The binder covered a largely β-stranded surface of a nuclear transport factor 2 family protein from Pseudomonadota, where aromatic and aliphatic side chains lay among polar and charged ones. It was a 73-residue minibinder that laid two helices across this surface. All structures described here, and every gain, loss or unchanged outcome, were computed rather than measured.

Target sequence: MDEFNMFAERYVAAWNETDAEARRAAIAALWTQDGAQLNKTLEAHGHQAIETRIVNSHNKWVRDAGYLFRSARNADGHHNTVKFSWEMVRPDDGTVVSVGVDFLLLDEEGRILADYQFIEPSRPART

Starting binder sequence: MSEEEKEKALEKYIERNKDSLKLFLEFFKERMEKMPPEEKEEAIKEFQILFSHLLKHFSKRLQKLIEKLEKEE

Computed backbone of the complex, before any changes:
């Protein structure tokens, strides 16, 4: 059984969730109370800030643009660390339009203390 | 043996954080090897920001361990 990929799929599902109460519950189940998500341009500390971050991303890319997030099914972990890749895809044909990696530090109960997100840059079309 | 137990707790802390640090650094090495040269400068800046936070996180955990060991005479 691949518990790390199951965790990654549960994580990604929160970003696709359309129901506000279900999304809030998923965030509380995934992150510790004082947990954080960080990338090179933002820091979100605590459930409320993380929810705002996820809602903004969901509204822009899922609700308005029609994309979906999915796990690349390559999760790897050791003790309190999980690393996995994700893709933002066009559902009609599976075209990958964005990719990234999240590096997660977990507490002993398996909830996220810190989430370090690396989003791959877009490349010029001519190459 | 209270002193021996303190040494064991420190060794466990070191081992757990060494594993996380190793995976983080291995990820960085792999990412840099695959990255086009013109993107490497920004990737290094990104790594420095996130790695700095990771180190602060470990420093806080170490401080909590030290406080716990001082409380246990």
């Amino acid at each position: 059984m691949d518990e790390f990929n199951m965790f990654a799929e549960r994580y990604v599902a929160a970003w696709n969730e359309t129901d506000a109460e279900a999304r809030r519950a998923a965030i509380a189940a995934l992150w510790t109370q004082d947990g954080a998500q960080l990338n090179k341009t933002l820091e979100a500390h605590g459930h409320q800030a993380i929810e705002t971050r996820i809602v903004n991303s969901h509204n822009k890319w899922v609700r308005d643009a029609g994309y979906l997030f999915r796990s690349a099914r390559n999760a790897d972990g050791h003790h309190n660390t999980v690393k996995f890749s994700w893709e933002m895809v066009r559902p009609d044909d599976g075209t990958v339009v964005s990719v990234g990696v999240d590096f997660l530090l977990l507490d002993e109960e398996g909830r996220i203390l810190a989430d370090y997100q690396f989003i791959e840059p877009s490349r010029p079309a001519r190459t | 043996m209270s002193e021996e137990e303190k040494e064991k707790a420190l060794e466990k802390y070191i081992e757990r954080n060494k594993d996380s640090l190793k995976l983080f650094l291995e990820f960085f090495k792999e990412r840099m090897e695959k990255m086009p040269p013109e993107e490497k400068e920004e990737a290094i800046k990104e790594f420095q920001i996130l790695f700095s936070h990771l180190l602060k996180h470990f420093s806080k955990r170490l401080q909590k361990l030290i406080e716990k060991l001082e409380k246990e005479e």

Each candidate carried substitutions in the binder and was compared with the incumbent, the best design up to that point.

When p.Phe27Ala + p.Ile49Tyr was introduced into the starting design, predicted binding declined sharply. In the binder's first helix, Phe27 had rested against target Lys83, Val101 and Phe118, whereas alanine reached only Lys83. Tyr49, in the second helix, gained a hydrogen bond to target Glu43. Removal of the ring from a hydrophobic patch was the likelier cause, although the substitutions were not tested separately.

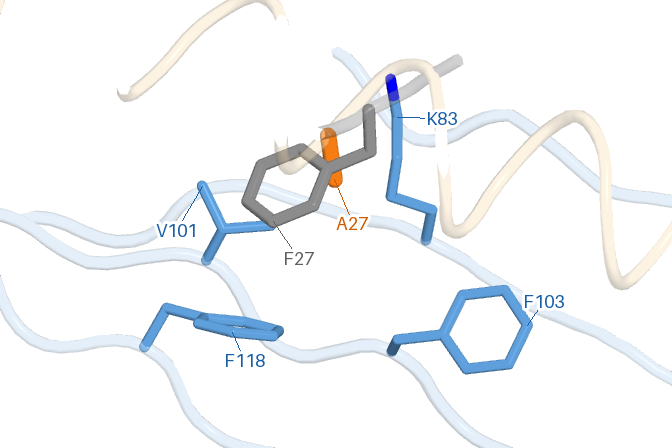
The p.Phe27Ala site with target Lys83, Val101, Phe103 and Phe118; in the close-ups, the old side chain is gray, the new one orange and target residues blue. These views use one predicted model apiece and draw its polar contacts as dashes; some don't hold up in repeat predictions, and the text doesn't count them.

The pair p.Leu50Asp + p.Arg61Lys, compared with the incumbent, was predicted to reduce affinity greatly. Leu50, in the binder's second helix, had contacted target Leu38, Asn39, Tyr116 and Phe118; aspartate retained only Tyr116. Position 61 hardly engaged the target with either side chain. The cost probably came from placing a carboxylate, which is expensive to strip of water, among nonpolar groups.

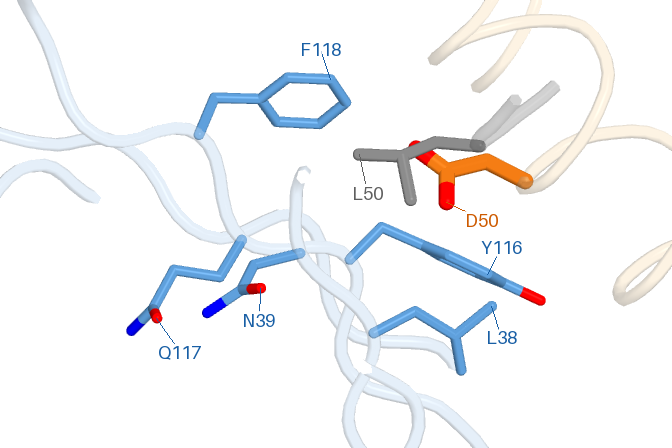
The p.Leu50Asp site with target Leu38, Asn39, Tyr116, Gln117 and Phe118.

As a result of p.Phe24Leu + p.Pro36Ala, much of the computed affinity was lost. Phe24, in the binder's first helix, had met the rings of target Phe103, Tyr116 and Phe118, but leucine kept only Phe103. In the binder's connecting loop, alanine gave up proline's contact with target Arg123. Reduced aromatic packing and a more flexible loop were both plausible explanations.

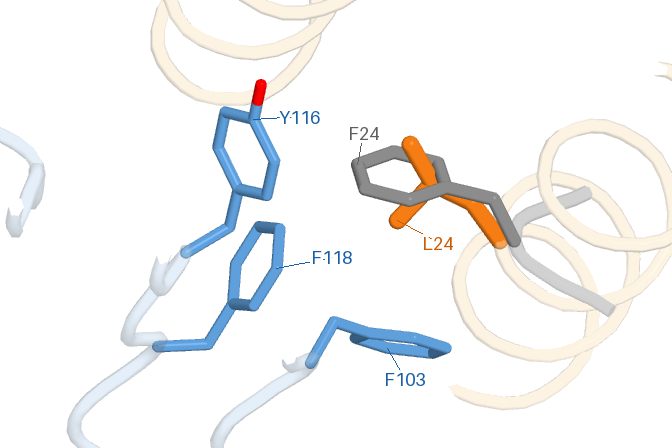
The p.Phe24Leu site with target Phe103, Tyr116 and Phe118.

Owing to p.Leu23Asn + p.Arg31Glu, the modelled complex weakened considerably. Binder Leu23 had lain against target Thr81 and Phe103. Asparagine still touched Phe103 and formed hydrogen bonds to Thr81 and the His78 backbone, but offered less nonpolar surface. Further along the same helix, the salt bridge from Arg31 to target Glu120 gave way to neighbouring negative charges, whose repulsion may have added to the loss.

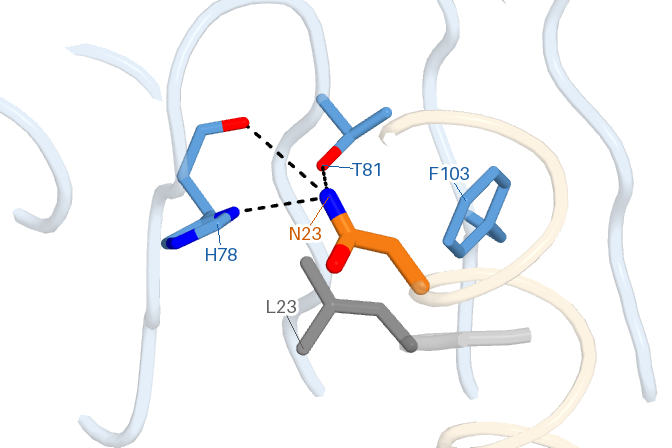
The p.Leu23Asn site with target His78, Thr81 and Phe103.

Through p.Glu30Tyr + p.Phe58Leu the binder was modified in both helices, and its predicted affinity fell. Glu30 had only grazed target Lys83, and tyrosine found no stable partner. Leu58 lay against target Leu105, as phenylalanine had. These small differences did not readily explain the decline.

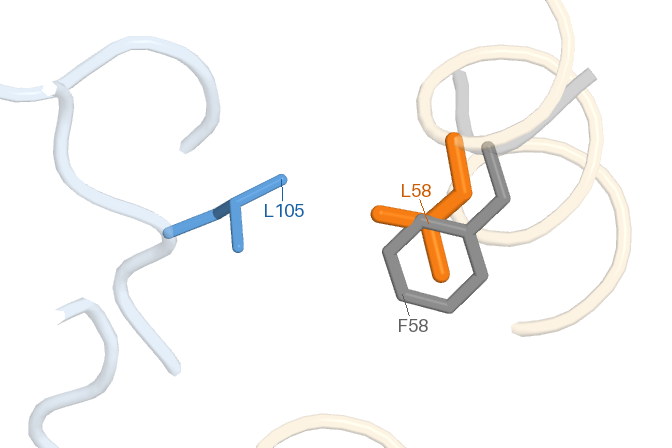
The p.Phe58Leu site with target Leu105.

Our model estimated that p.Leu50Glu + p.His53Ile diminished binding severely. The complex could not be modelled reliably, so the new contacts were unknown. Binder His53 had rested on target Leu38 and Tyr116 and hydrogen-bonded to the latter, a bond that an isoleucine side chain cannot make. Glutamate also returned a negative charge to the largely nonpolar surroundings of position 50, and either change could have been responsible.

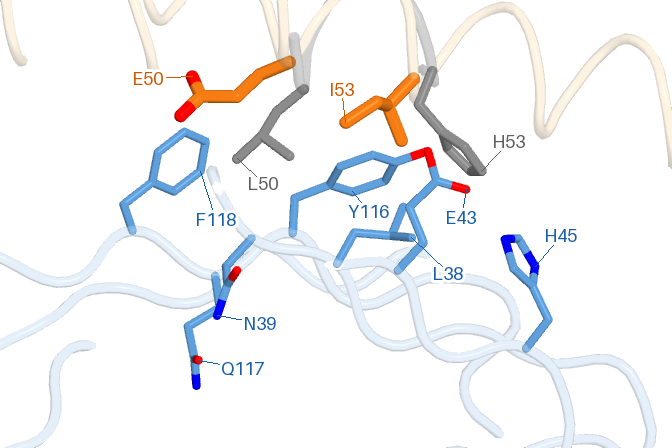
The p.Leu50Glu + p.His53Ile sites with target Leu38, Asn39, Glu43, His45, Tyr116, Gln117 and Phe118.

When p.Phe24Tyr + p.Leu54Ile was introduced, predicted binding declined. Binder Tyr24 kept target Phe103 and Phe118 but lost Tyr116. In the second helix, Ile54 kept target Tyr116 but lost the contact that leucine had made with Leu105. An added hydroxyl and a β-branched side chain may each have fitted this closely packed region less well.

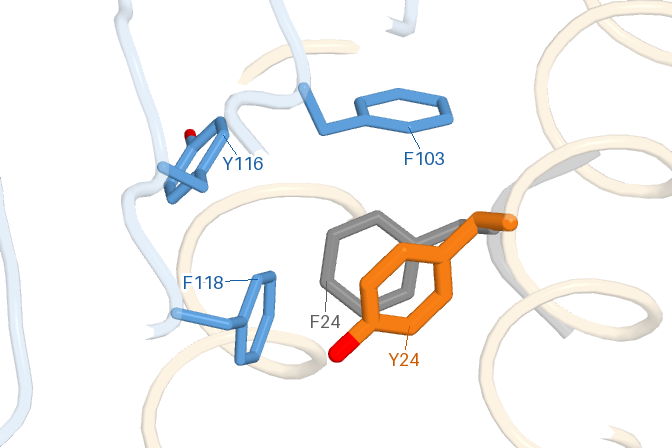
The p.Phe24Tyr site with target Phe103, Tyr116 and Phe118.

The combination p.Glu39Trp + p.Leu50Tyr was predicted to leave affinity about the same. Binder Tyr50 retained leucine's partners and added hydrogen bonds to the backbone of target Lys40 and Gln117. Binder Trp39 exchanged a salt bridge with target Arg123 for packing against Glu120, Pro121 and Arg123, while Arg31 lost its bridge to target Glu120. Position 50 evidently had room for a large, uncharged ring, but the broader contact brought no net gain, and the starting design remained the incumbent.

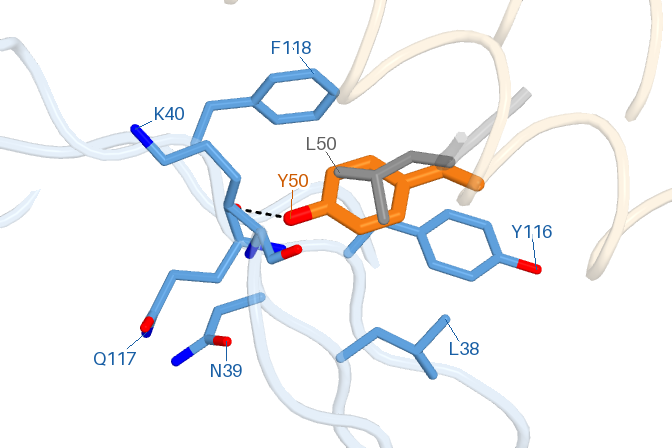
The p.Leu50Tyr site with target Leu38, Asn39, Lys40, Tyr116, Gln117 and Phe118.

As a result of p.Asp19Thr + p.Leu54Met, predicted affinity was gained. Binder Met54 reached target Phe103 while preserving leucine's contacts with Leu105 and Tyr116, suggesting that a longer, flexible side chain filled this hydrophobic site better. In the first helix, Thr19 gave up aspartate's hydrogen bonds to target His78 and His79 and simply rested against His79. Credit could not be divided between the substitutions, and both were carried forward in the new incumbent.

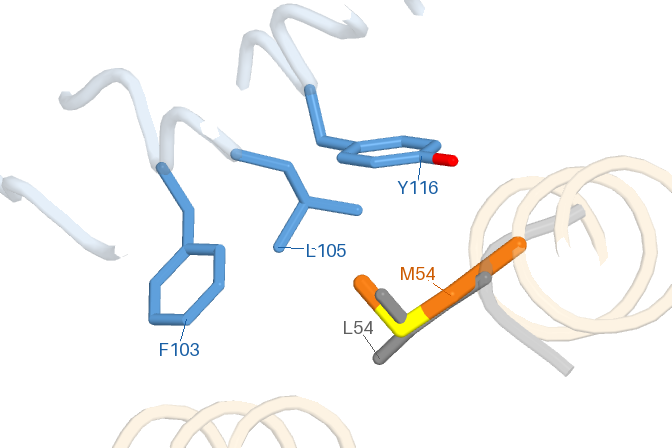
The p.Leu54Met site with target Phe103, Leu105 and Tyr116.

Owing to p.Phe27Val + p.Glu30His, the modelled complex weakened markedly. Binder Val27 touched target Lys83, Val101 and Phe118, but missed Phe103, which the ring had reached in this incumbent. His30 lost the salt bridge that Glu30 now made with target Lys83. Like the alanine result, this suggested a need for bulk at position 27, although the lost charge may also have mattered.

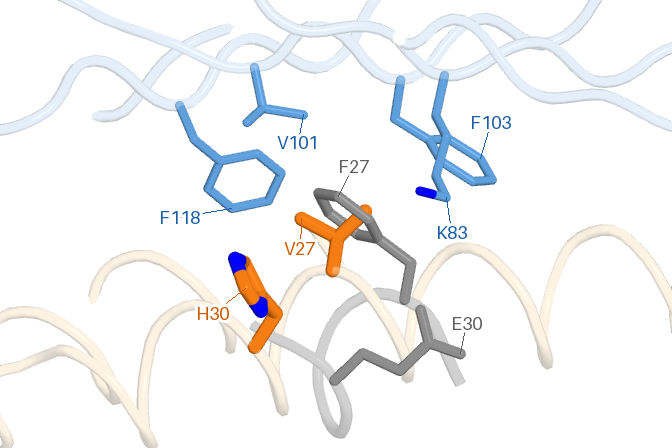
The p.Phe27Val + p.Glu30His sites with target Lys83, Val101, Phe103 and Phe118.

With p.Met54Phe + p.Phe58Leu the binder's second helix was modified, and predicted affinity held roughly steady. Phe54 covered the same target residues as methionine, namely Phe103, Leu105 and Tyr116, and Leu58 maintained contact with target Leu105. Hydrophobic coverage was thus conserved, which probably explained the tolerance. Neither substitution was retained.

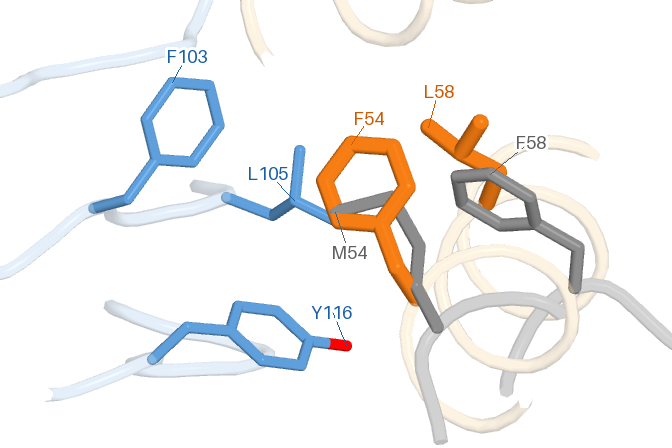
The p.Met54Phe + p.Phe58Leu sites with target Phe103, Leu105 and Tyr116.

Our model estimated that p.Arg16Asn + p.Met54Asn greatly diminished binding. Arg16, in the binder's first helix, had touched target Asn80 and hydrogen-bonded to the Leu106 backbone; the shorter asparagine only brushed His79 and Asn80. Binder Asn54 kept target Tyr116 but abandoned Phe103 and Leu105. A short polar amide seemed poorly suited to that hydrophobic site, though its effect was not isolated.

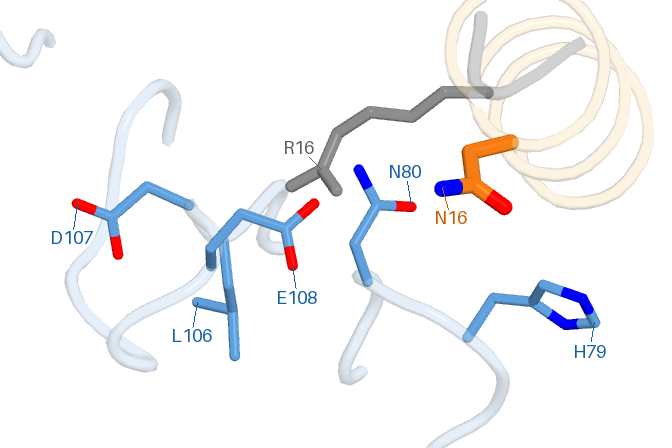
The p.Arg16Asn site with target His79, Asn80, Leu106, Asp107 and Glu108.

When p.Phe24Ile + p.Phe58Tyr was introduced, predicted binding declined steeply. Binder Ile24 contacted target Phe103 and Phe118 but not Tyr116, while Tyr58 stayed against target Leu105. Leucine, tyrosine and isoleucine at position 24 had now all accompanied losses. This pointed to a preference for phenylalanine's flat, wholly nonpolar ring, although each had been paired with another change.

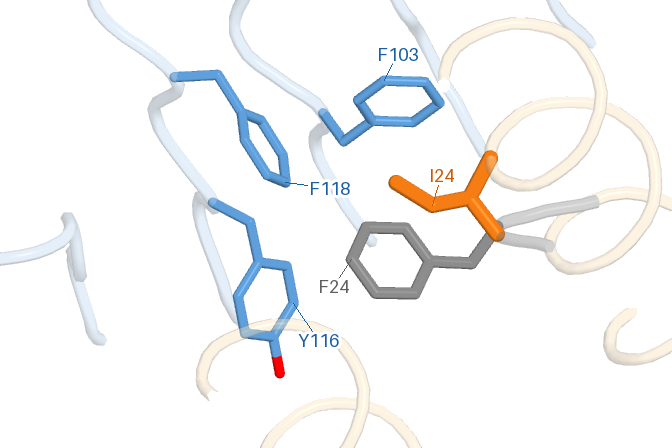
The p.Phe24Ile site with target Phe103, Tyr116 and Phe118.

The pair p.Glu30His + p.Phe58Arg was predicted to reduce affinity substantially. Neither new side chain held a stable contact, so the binder lost both the salt bridge from position 30 to target Lys83 and the packing of position 58 against target Leu105. A charged guanidinium group was presumably a poor partner for leucine, but histidine at position 30 had also featured in an earlier large loss.

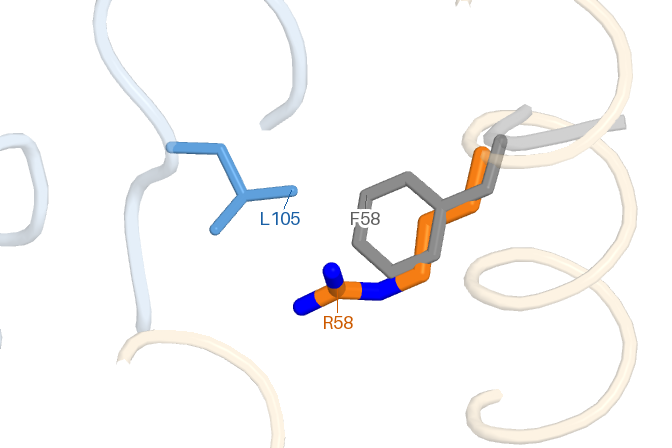
The p.Phe58Arg site with target Leu105.

As a result of p.Leu50Ala + p.His57Val, computed affinity was gained. In the binder's second helix, His57 had only skimmed the target in this incumbent, whereas valine settled against target Leu105 and Leu113, an apparently better match for those aliphatic residues. Binder Ala50 touched only target Tyr116, as aspartate had, suggesting that the earlier difficulty at this position lay in charge more than in lost contact. The smaller residues may also have let the helix sit closer, since the backbone of binder Met54 gained a hydrogen bond to target Tyr116. This candidate became the incumbent, with both substitutions retained.

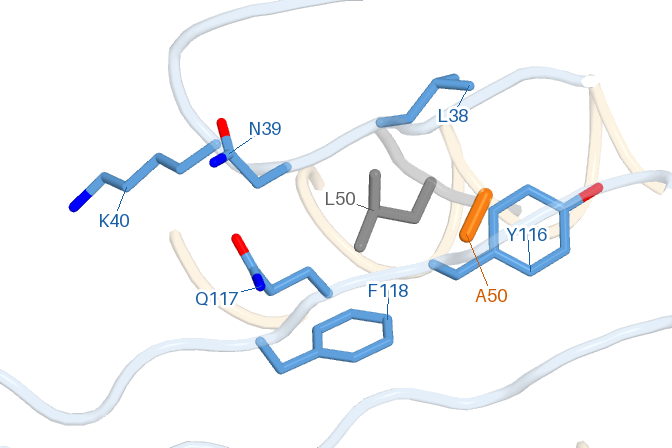
The p.Leu50Ala site with target Leu38, Asn39, Lys40, Tyr116, Gln117 and Phe118.

Owing to p.Thr19Ser + p.Ile66Val, the modelled complex became neither appreciably stronger nor weaker. Binder Ser19 replaced threonine's packing against target His78 with a hydrogen bond to the same residue, apparently an even exchange. Position 66, late in the second helix, made no lasting target contact before or after. The incumbent was kept.

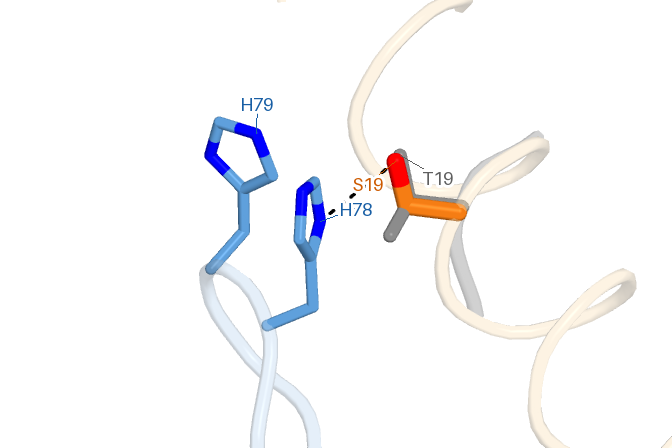
The p.Thr19Ser site with target His78 and His79.

Through p.Glu30Asp + p.Phe58Leu the binder was again modified in both helices, and predicted affinity held about steady. Glu30 had only a marginal contact with target Lys83 in this incumbent, so the shorter aspartate had little to lose. Binder Leu58 rested on target Leu105, which phenylalanine had merely grazed. Leucine's presence in another neutral candidate suggested that the decline with p.Glu30Tyr + p.Phe58Leu owed more to tyrosine, though the backgrounds differed. The incumbent was unchanged.

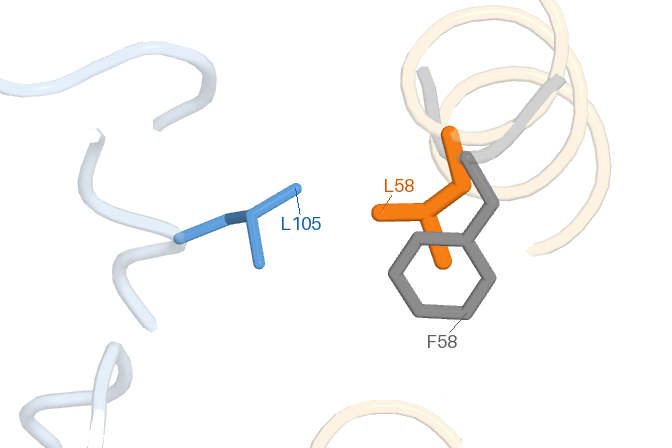
The p.Phe58Leu site with target Leu105.

The best design overall therefore carried p.Asp19Thr + p.Leu50Ala + p.Leu54Met + p.His57Val. It was predicted to bind far better than the starting design, and its interface was modelled with confidence.

Final binder sequence: MSEEEKEKALEKYIERNKTSLKLFLEFFKERMEKMPPEEKEEAIKEFQIAFSHMLKVFSKRLQKLIEKLEKEE

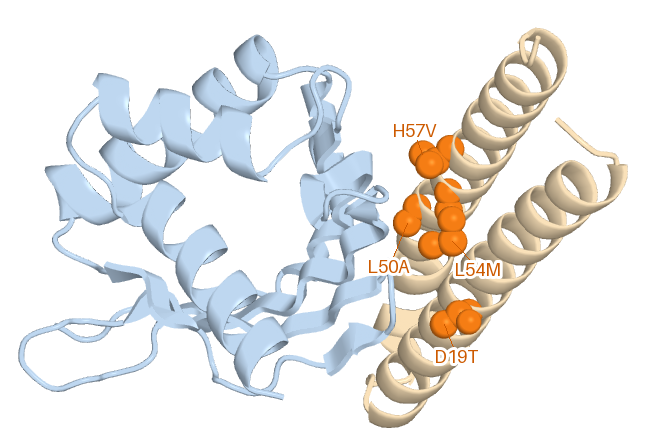
The final complex, with the target in pale blue, the binder in pale orange and side chains that differ from the start as orange spheres.

Taken together, the predictions favored hydrophobic coverage of target Val101, Phe103, Leu105, Leu113, Tyr116 and Phe118. On the binder's first helix, this meant leucine at position 23 and phenylalanine at 24 and 27. On the second, it meant methionine or phenylalanine at 54, valine at 57 and phenylalanine or leucine at 58, with His53 hydrogen-bonding to target Tyr116. Position 50 accepted uncharged residues of very different sizes, with alanine in the best design, and position 19 accepted threonine or serine. Around this core, the final model paired binder Arg31 with target Glu120, binder Arg16 and Arg61 with target Glu108, and binder Lys60 and Lys64 with target Asp34.

With the caution that every substitution was tested in a pair, the predictions disfavored acidic residues at binder positions 31 and 50, smaller side chains at 27, any tested replacement of Phe24, and histidine or tyrosine at 30. They likewise disfavored asparagine at 16, 23 or 54, isoleucine at 53 or 54, and arginine or tyrosine at 58. Additional hydrogen bonds did not in themselves improve predicted binding; the favored designs kept the central patch covered with well-fitting nonpolar side chains and left the charges at its rim.